The starting design was a nanobody aimed at a WYL domain-containing protein from Pseudomonas, possibly just one domain of it.

Target sequence: MELIADVHPQIATLLRETPLSHQQDLSDLPSEDWKRLHAKVPLDRETLWWIFGLNDNIRVHAPQVWVDEIRQRLRSMQAFYLEACPA

Starting nanobody: QVQLVESGGGLVQPGGRLRLSCAASGFTFSLFILQWYRQSPGTERELVAAIASFGGITDYGDSVKGRFTISRDNAKTTVYLEMNSLKPEDTATYYCSAFTPSGRYWGRGTQVTVSS

Residues are numbered sequentially along each chain, without an antibody numbering scheme. All structures and binding changes here were computed, and none was observed experimentally.

The nanobody's three binding loops, or CDRs, sat around the target's helical Trp49 and Trp50. CDR1 covered both rings and reached the target's Leu14, Leu15 and Thr18, while CDR2 lay along Trp49, Gly53 and Leu54. CDR3 met the target's Leu20, Val41, Glu46, Thr47 and Trp50. Each mutant was built on the best design so far, the working design, and compared with it. Swaps were always in the nanobody, and the residues they touched belong to the target.

## Mutant 1: I33T

In CDR1, Ile33 packed against the target's Trp49 and Trp50. Under I33T, the predicted affinity fell sharply, and no reliable pose emerged. Threonine is branched like isoleucine but smaller and polar, so it probably covered the rings poorly.

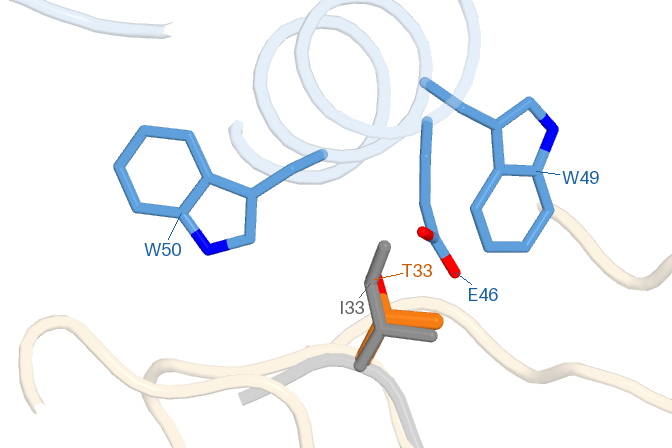
I33T overlaid on the earlier pose, with the old side chain gray, the new one orange and the target's Glu46, Trp49 and Trp50 blue. Only one of the repeated predictions is pictured each time, with dashes for its possible hydrogen bonds; some don't hold up in repeat predictions, and the text doesn't count them.

## Mutant 2: T100I

Thr100, in CDR3, only grazed the target's Trp50. The T100I variant showed improved binding in the model and became the working design. Isoleucine packed against Trp50 and Leu20, and the added nonpolar contact likely helped. The nanobody's Ser102 also gained a hydrogen bond to the target's Pro19 backbone, while its Leu31 left Thr18.

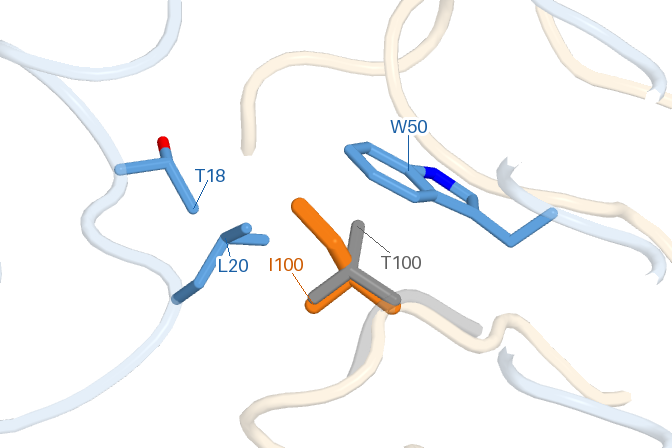
T100I beside the target's Thr18, Leu20 and Trp50.

## Mutant 3: I33T

This swap returned on the new background, where Ile33 still lay against the target's two tryptophans. The model suggested that it severely hindered recognition, again with no dependable pose. Extra packing in CDR3 apparently could not compensate.

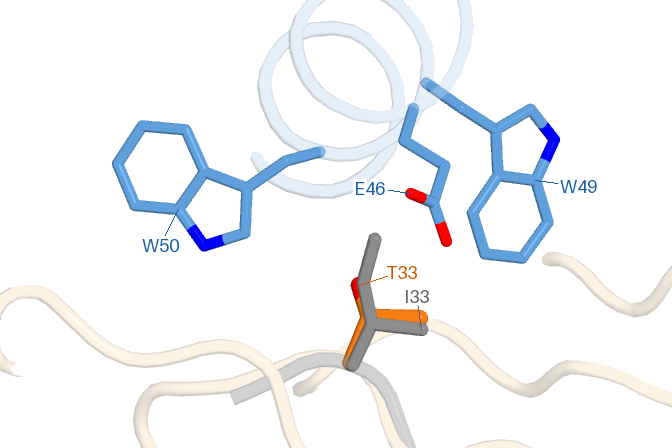
I33T overlaid on the earlier pose near the target's Glu46, Trp49 and Trp50.

## Mutant 4: L31G, A50E, S102G

Leu31 touched the target's Leu14, Leu15 and Trp50, Ala50 in CDR2 touched Trp49, and Ser102 met Pro19 and Leu20. The computed effect on binding was strongly unfavorable, and the pose was uncertain. Glycine removes side chains and loosens loops, while glutamate brings charge to an aromatic surface. Any of these could have mattered.

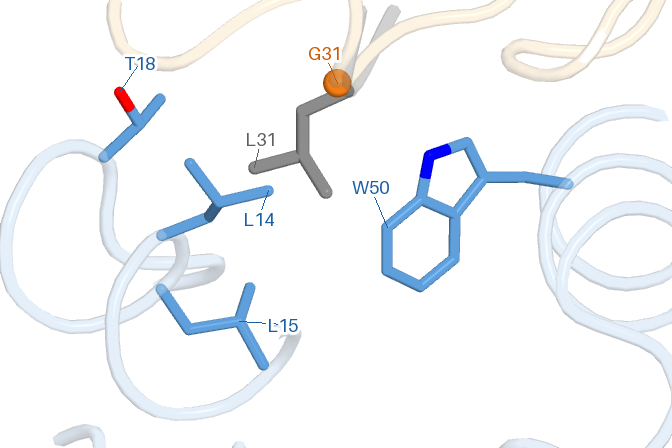
L31G overlaid on the earlier pose near the target's Leu14, Leu15, Thr18 and Trp50.

## Mutant 5: P101I

Pro101 nestled among the target's Leu20, Val41, Thr47 and Trp50. In the P101I variant, the predicted interaction was greatly weakened, with no trustworthy pose. Since isoleucine is also nonpolar, proline's compact shape or its restraint of the backbone was probably what counted.

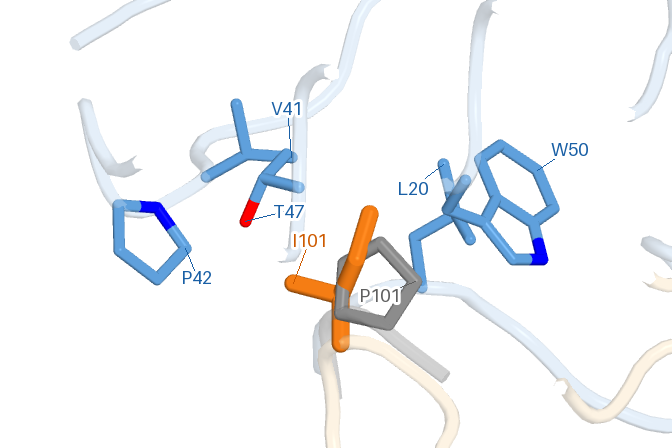
P101I among the target's Leu20, Val41, Pro42, Thr47 and Trp50.

## Mutant 6: S30T, D59E, F99I

Ser30 brushed the target's Leu14, Asp59 brushed Trp49, and Phe99 packed against Glu46 and Thr47. Under these swaps, the modelled affinity dropped steeply. Thr30 made no steady contact, Glu59 stayed marginal, and Ile99 barely reached Glu46 and Trp50. The nanobody's Gln35 also lost its hydrogen bond to Glu46. Removing the phenyl ring was a plausible cause, though it was not tested alone.

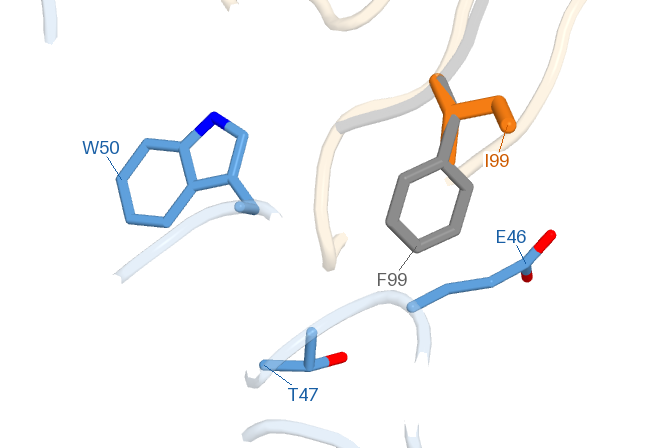
F99I beside the target's Glu46, Thr47 and Trp50.

## Mutant 7: L31W, S102L, R104K

Leu31 sat against the target's Leu14, Leu15 and Trp50, Ser102 met Pro19 and Leu20, and Arg104 formed a salt bridge with Glu46. This variant showed much poorer predicted binding and no convincing pose. Tryptophan may have crowded leucine's space, but the swaps could not be separated.

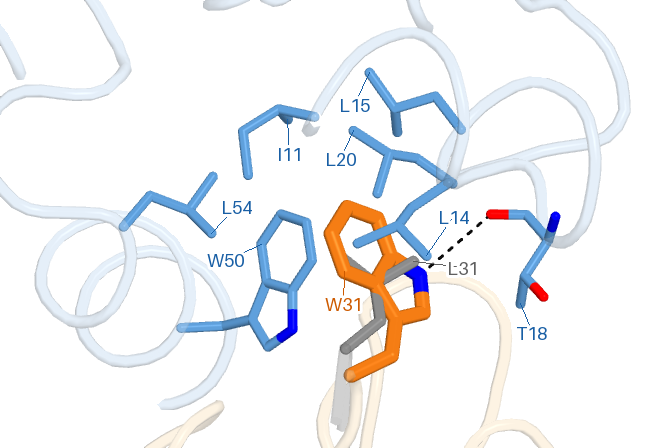
L31W near the target's Leu14, Leu15, Thr18 and Trp50.

## Mutant 8: S53Q, I57M, I100T

In CDR2, Ser53 hydrogen-bonded to the target's Trp50, and Ile57 touched Trp49 and Phe52. Ile100 packed against Leu20 and Trp50. The model suggested that these swaps enhanced recognition, and this became the working design.

Gln53 bonded to the Trp50 backbone and also packed against Gly53 and Leu54. Met57 kept isoleucine's partners, Thr100 only skimmed Trp50, and the nanobody's Leu31 regained Thr18. Because isoleucine at 100 had helped on its own, the gain probably came from CDR2.

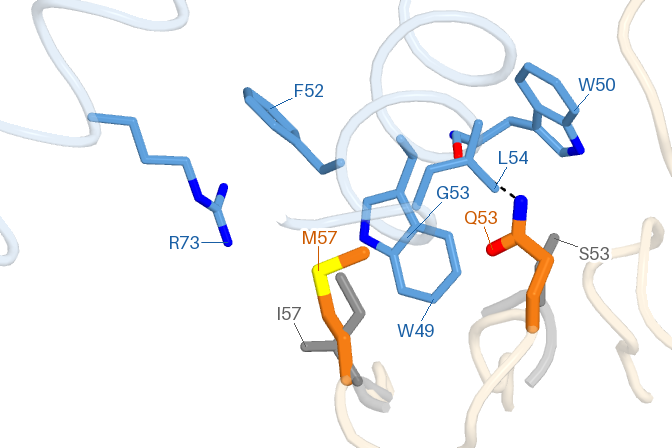
I57M and S53Q along the target's Trp49, Trp50, Phe52, Gly53 and Leu54.

## Mutant 9: I51V, F54I, F99L

Ile51 grazed the target's Trp49, Phe54 lay on Ile11 and Leu54, and Phe99 met Glu46 and Thr47. The predicted effect was markedly unfavorable. Val51 remained peripheral, Ile54 lost Ile11 but made a backbone hydrogen bond with Gly53, and Leu99 lost Thr47. As in mutant 6, the nanobody's Gln35 let go of Glu46, hinting that the ring at 99 supported that bond.

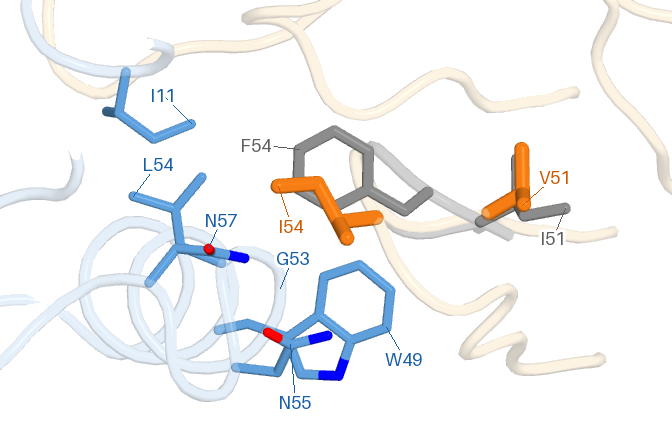
F54I and I51V near the target's Ile11, Trp49, Gly53 and Leu54.

## Mutant 10: Q53V

Gln53 bonded to the target's Trp50 backbone and touched Gly53 and Leu54. In the Q53V variant, the computed interaction was weakened. Valine packed against Trp50 and Leu54, but its side chain cannot hydrogen-bond. Packing alone seemed a poor substitute here.

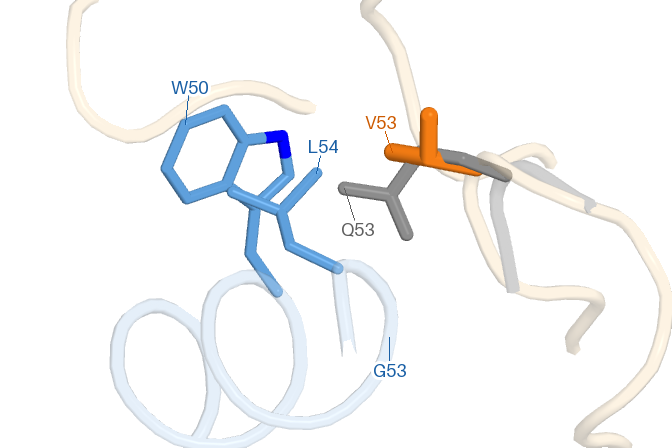
Q53V beside the target's Trp50, Gly53 and Leu54.

## Mutant 11: I33L, A50K, D59W

Ile33 covered the target's two tryptophans, Ala50 touched Trp49, and Asp59 barely reached it. Under these swaps, the predicted affinity hardly moved, and the working design stood. Each replacement kept the same contacts. Leucine preserves isoleucine's nonpolar bulk, and lysine's hydrocarbon stem can lie along a ring, which may explain the tolerance.

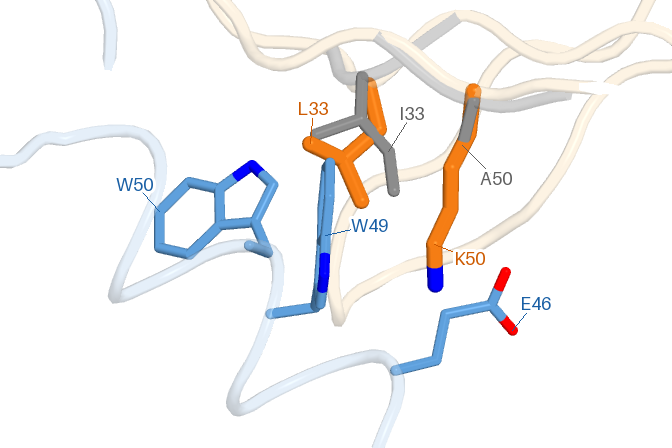
I33L and A50K near the target's Glu46, Trp49 and Trp50.

## Mutant 12: L31S, A52S, F99N

Leu31 contacted the target's Leu14, Leu15, Thr18 and Trp50, Ala52 touched Trp49, and Phe99 met Glu46 and Thr47. The variant showed greatly reduced binding in the model, without a reliable pose. Every swap made a nonpolar side chain polar, probably making the interface costlier to bury.

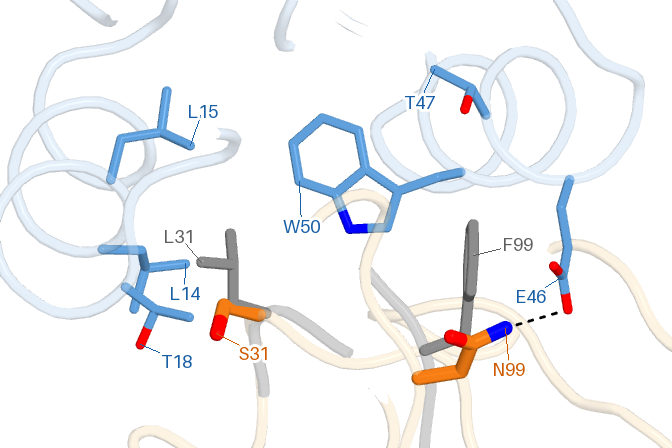
L31S and F99N near the target's Leu14, Leu15, Thr18, Glu46, Thr47 and Trp50.

## Mutant 13: S102K

Ser102 bonded to the target's Pro19 backbone and rested on Leu20. The model suggested that S102K left recognition about the same, so it was not kept. Lysine retained Leu20 but lost the hydrogen bond, which therefore looked dispensable.

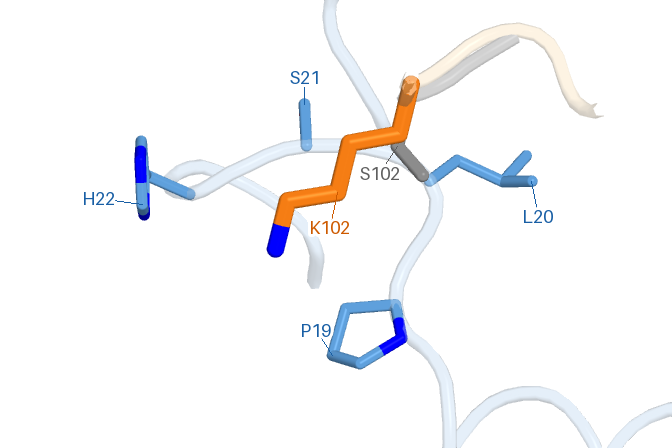
S102K beside the target's Pro19, Leu20, Ser21 and His22.

## Mutant 14: F54L, F99Y, S102E

Phe54 touched the target's Ile11 and Leu54, Phe99 met Glu46 and Thr47, and Ser102 met Pro19 and Leu20. The computed effect on binding was unfavorable. Leucine at 54 made only glancing contacts, while Tyr99 hydrogen-bonded to Thr47 and Glu102 made a backbone bond with Leu20. The nanobody's Thr28 lost a hydrogen bond it had acquired to Glu17. The new bonds apparently did not offset the losses.

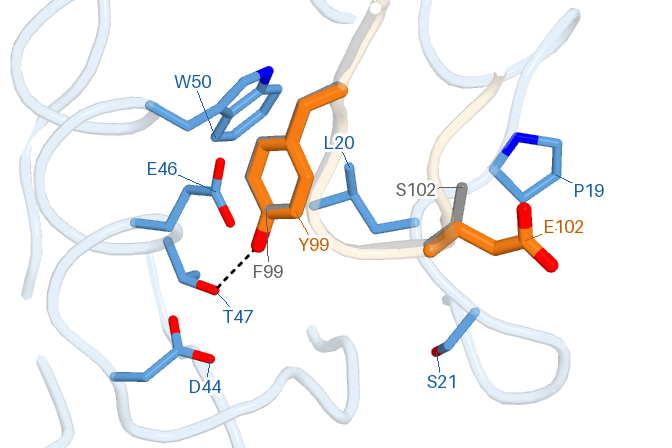
F99Y and S102E near the target's Pro19, Leu20, Glu46 and Thr47.

## Mutant 15: F54I, M57L, S102A

Phe54 lay on the target's Ile11 and Leu54, Met57 spanned Trp49 and Phe52, and Ser102 met Pro19 and Leu20. In this variant, the predicted interaction was weakened. Ile54 gave up Ile11 while bonding to the Gly53 backbone, Leu57 lost Phe52, and Ala102 lost the Pro19 bond. The nanobody's Thr28 again released Glu17. Small losses may have added up.

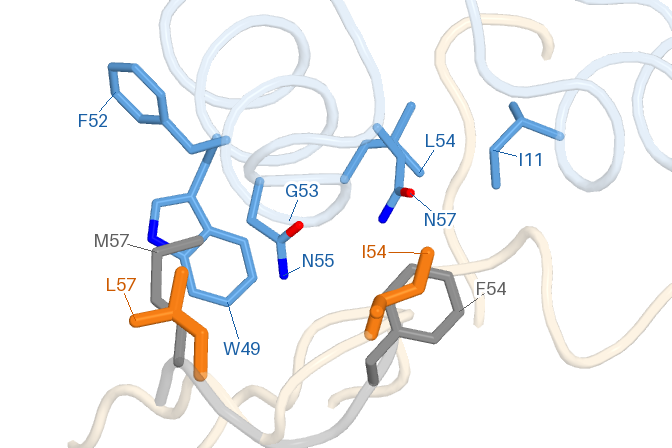
F54I and M57L near the target's Ile11, Trp49, Phe52, Gly53 and Leu54.

## Mutant 16: L31K, I33V, R104K

Leu31 touched the target's Leu14, Leu15, Thr18 and Trp50, Ile33 covered both tryptophans, and Arg104 paired with Glu46. Under these swaps, the expected affinity fell steeply. Val33 and Lys104 kept their partners, but Lys31 retained only Thr18 and a backbone bond to Trp50. The nanobody's Thr28 and Phe32 also lost their hold on Thr18. A charge beside the target's leucines was the likeliest cause, though it was not isolated.

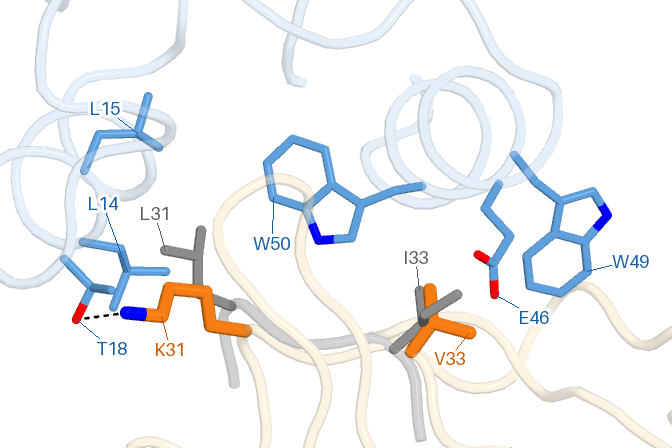
L31K and I33V near the target's Leu14, Leu15, Thr18, Trp49 and Trp50.

## Mutant 17: S30I, F54Q, T100V

Ser30 grazed the target's Leu14, Phe54 packed against Ile11 and Leu54, and Thr100 grazed Trp50. This variant showed improved predicted binding and became the working design. Ile30 now packed on Leu14 and Val100 on Trp50, whereas Gln54 only brushed Asn55. The new nonpolar contacts probably outweighed the lost ring, consistent with the earlier T100I result.

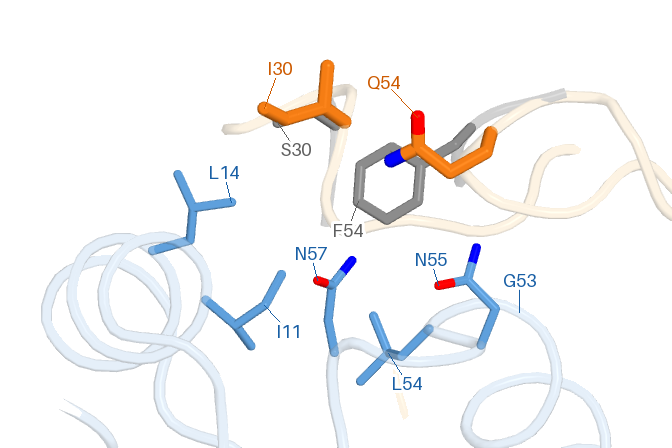
F54Q and S30I near the target's Ile11, Leu14, Leu54 and Asn55.

## Mutant 18: T28I, I30F, S102W

Thr28 hydrogen-bonded to the target's Glu17 and Thr18 and, like Ile30, touched Leu14. Ser102 met Pro19 and Leu20. The model suggested that these swaps badly hindered recognition. Ile28 and Phe30 kept Leu14, but the hydrogen bonds at 28 vanished. Trp102 spread over Leu15, Leu20, Ser21 and Trp50, while the nanobody's Leu31 lost Leu14, Leu15 and Thr18. The added bulk may have displaced CDR1.

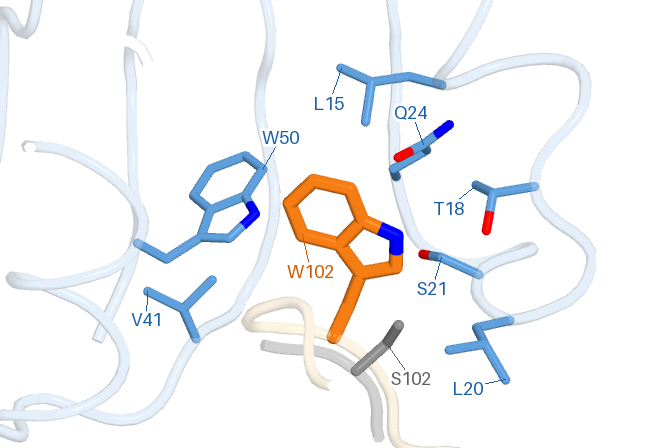
S102W near the target's Leu15, Leu20, Ser21 and Trp50.

## What the target wants

Mutant 17 was the best design overall, carrying S30I, S53Q, F54Q, I57M and T100V. It had a confidently modelled interface and was predicted to bind far better than the start.

Final nanobody: QVQLVESGGGLVQPGGRLRLSCAASGFTFILFILQWYRQSPGTERELVAAIAQQGGMTDYGDSVKGRFTISRDNAKTTVYLEMNSLKPEDTATYYCSAFVPSGRYWGRGTQVTVSS

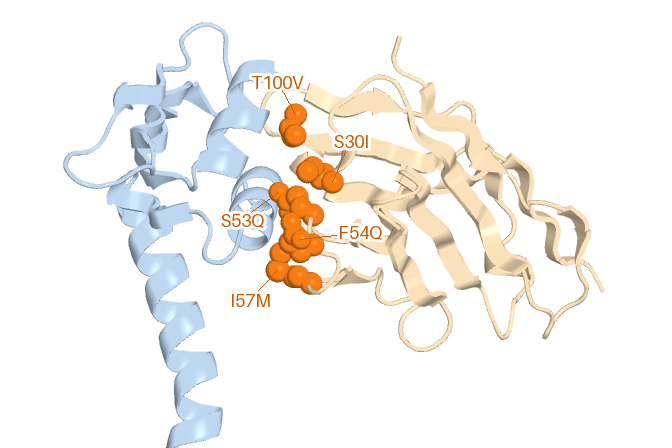
The final complex, with the target pale blue, the nanobody pale orange and the changed side chains as orange spheres.

The predictions favored close nonpolar packing around the target's Trp49, Trp50 and nearby leucines. In the nanobody, that meant isoleucine or perhaps leucine at 33, proline at 101, and isoleucine or valine at 100. Leu31, Phe99, Ile30 and Met57 also belonged to the favored pattern, although their evidence came from combined swaps.

Around this core, the predictions favored glutamine at 53 to reach the target's Trp50 backbone. The best design also kept Thr28 for the target's Glu17 and Thr18, and Gln35 and Arg104 for Glu46. Nanobody positions 50, 54, 59 and 102 tolerated some changes. The model argued against threonine at 33, isoleucine at 101 and valine at 53 and, less directly, against replacing Leu31, removing the ring at 99, or adding bulk that disturbs CDR1.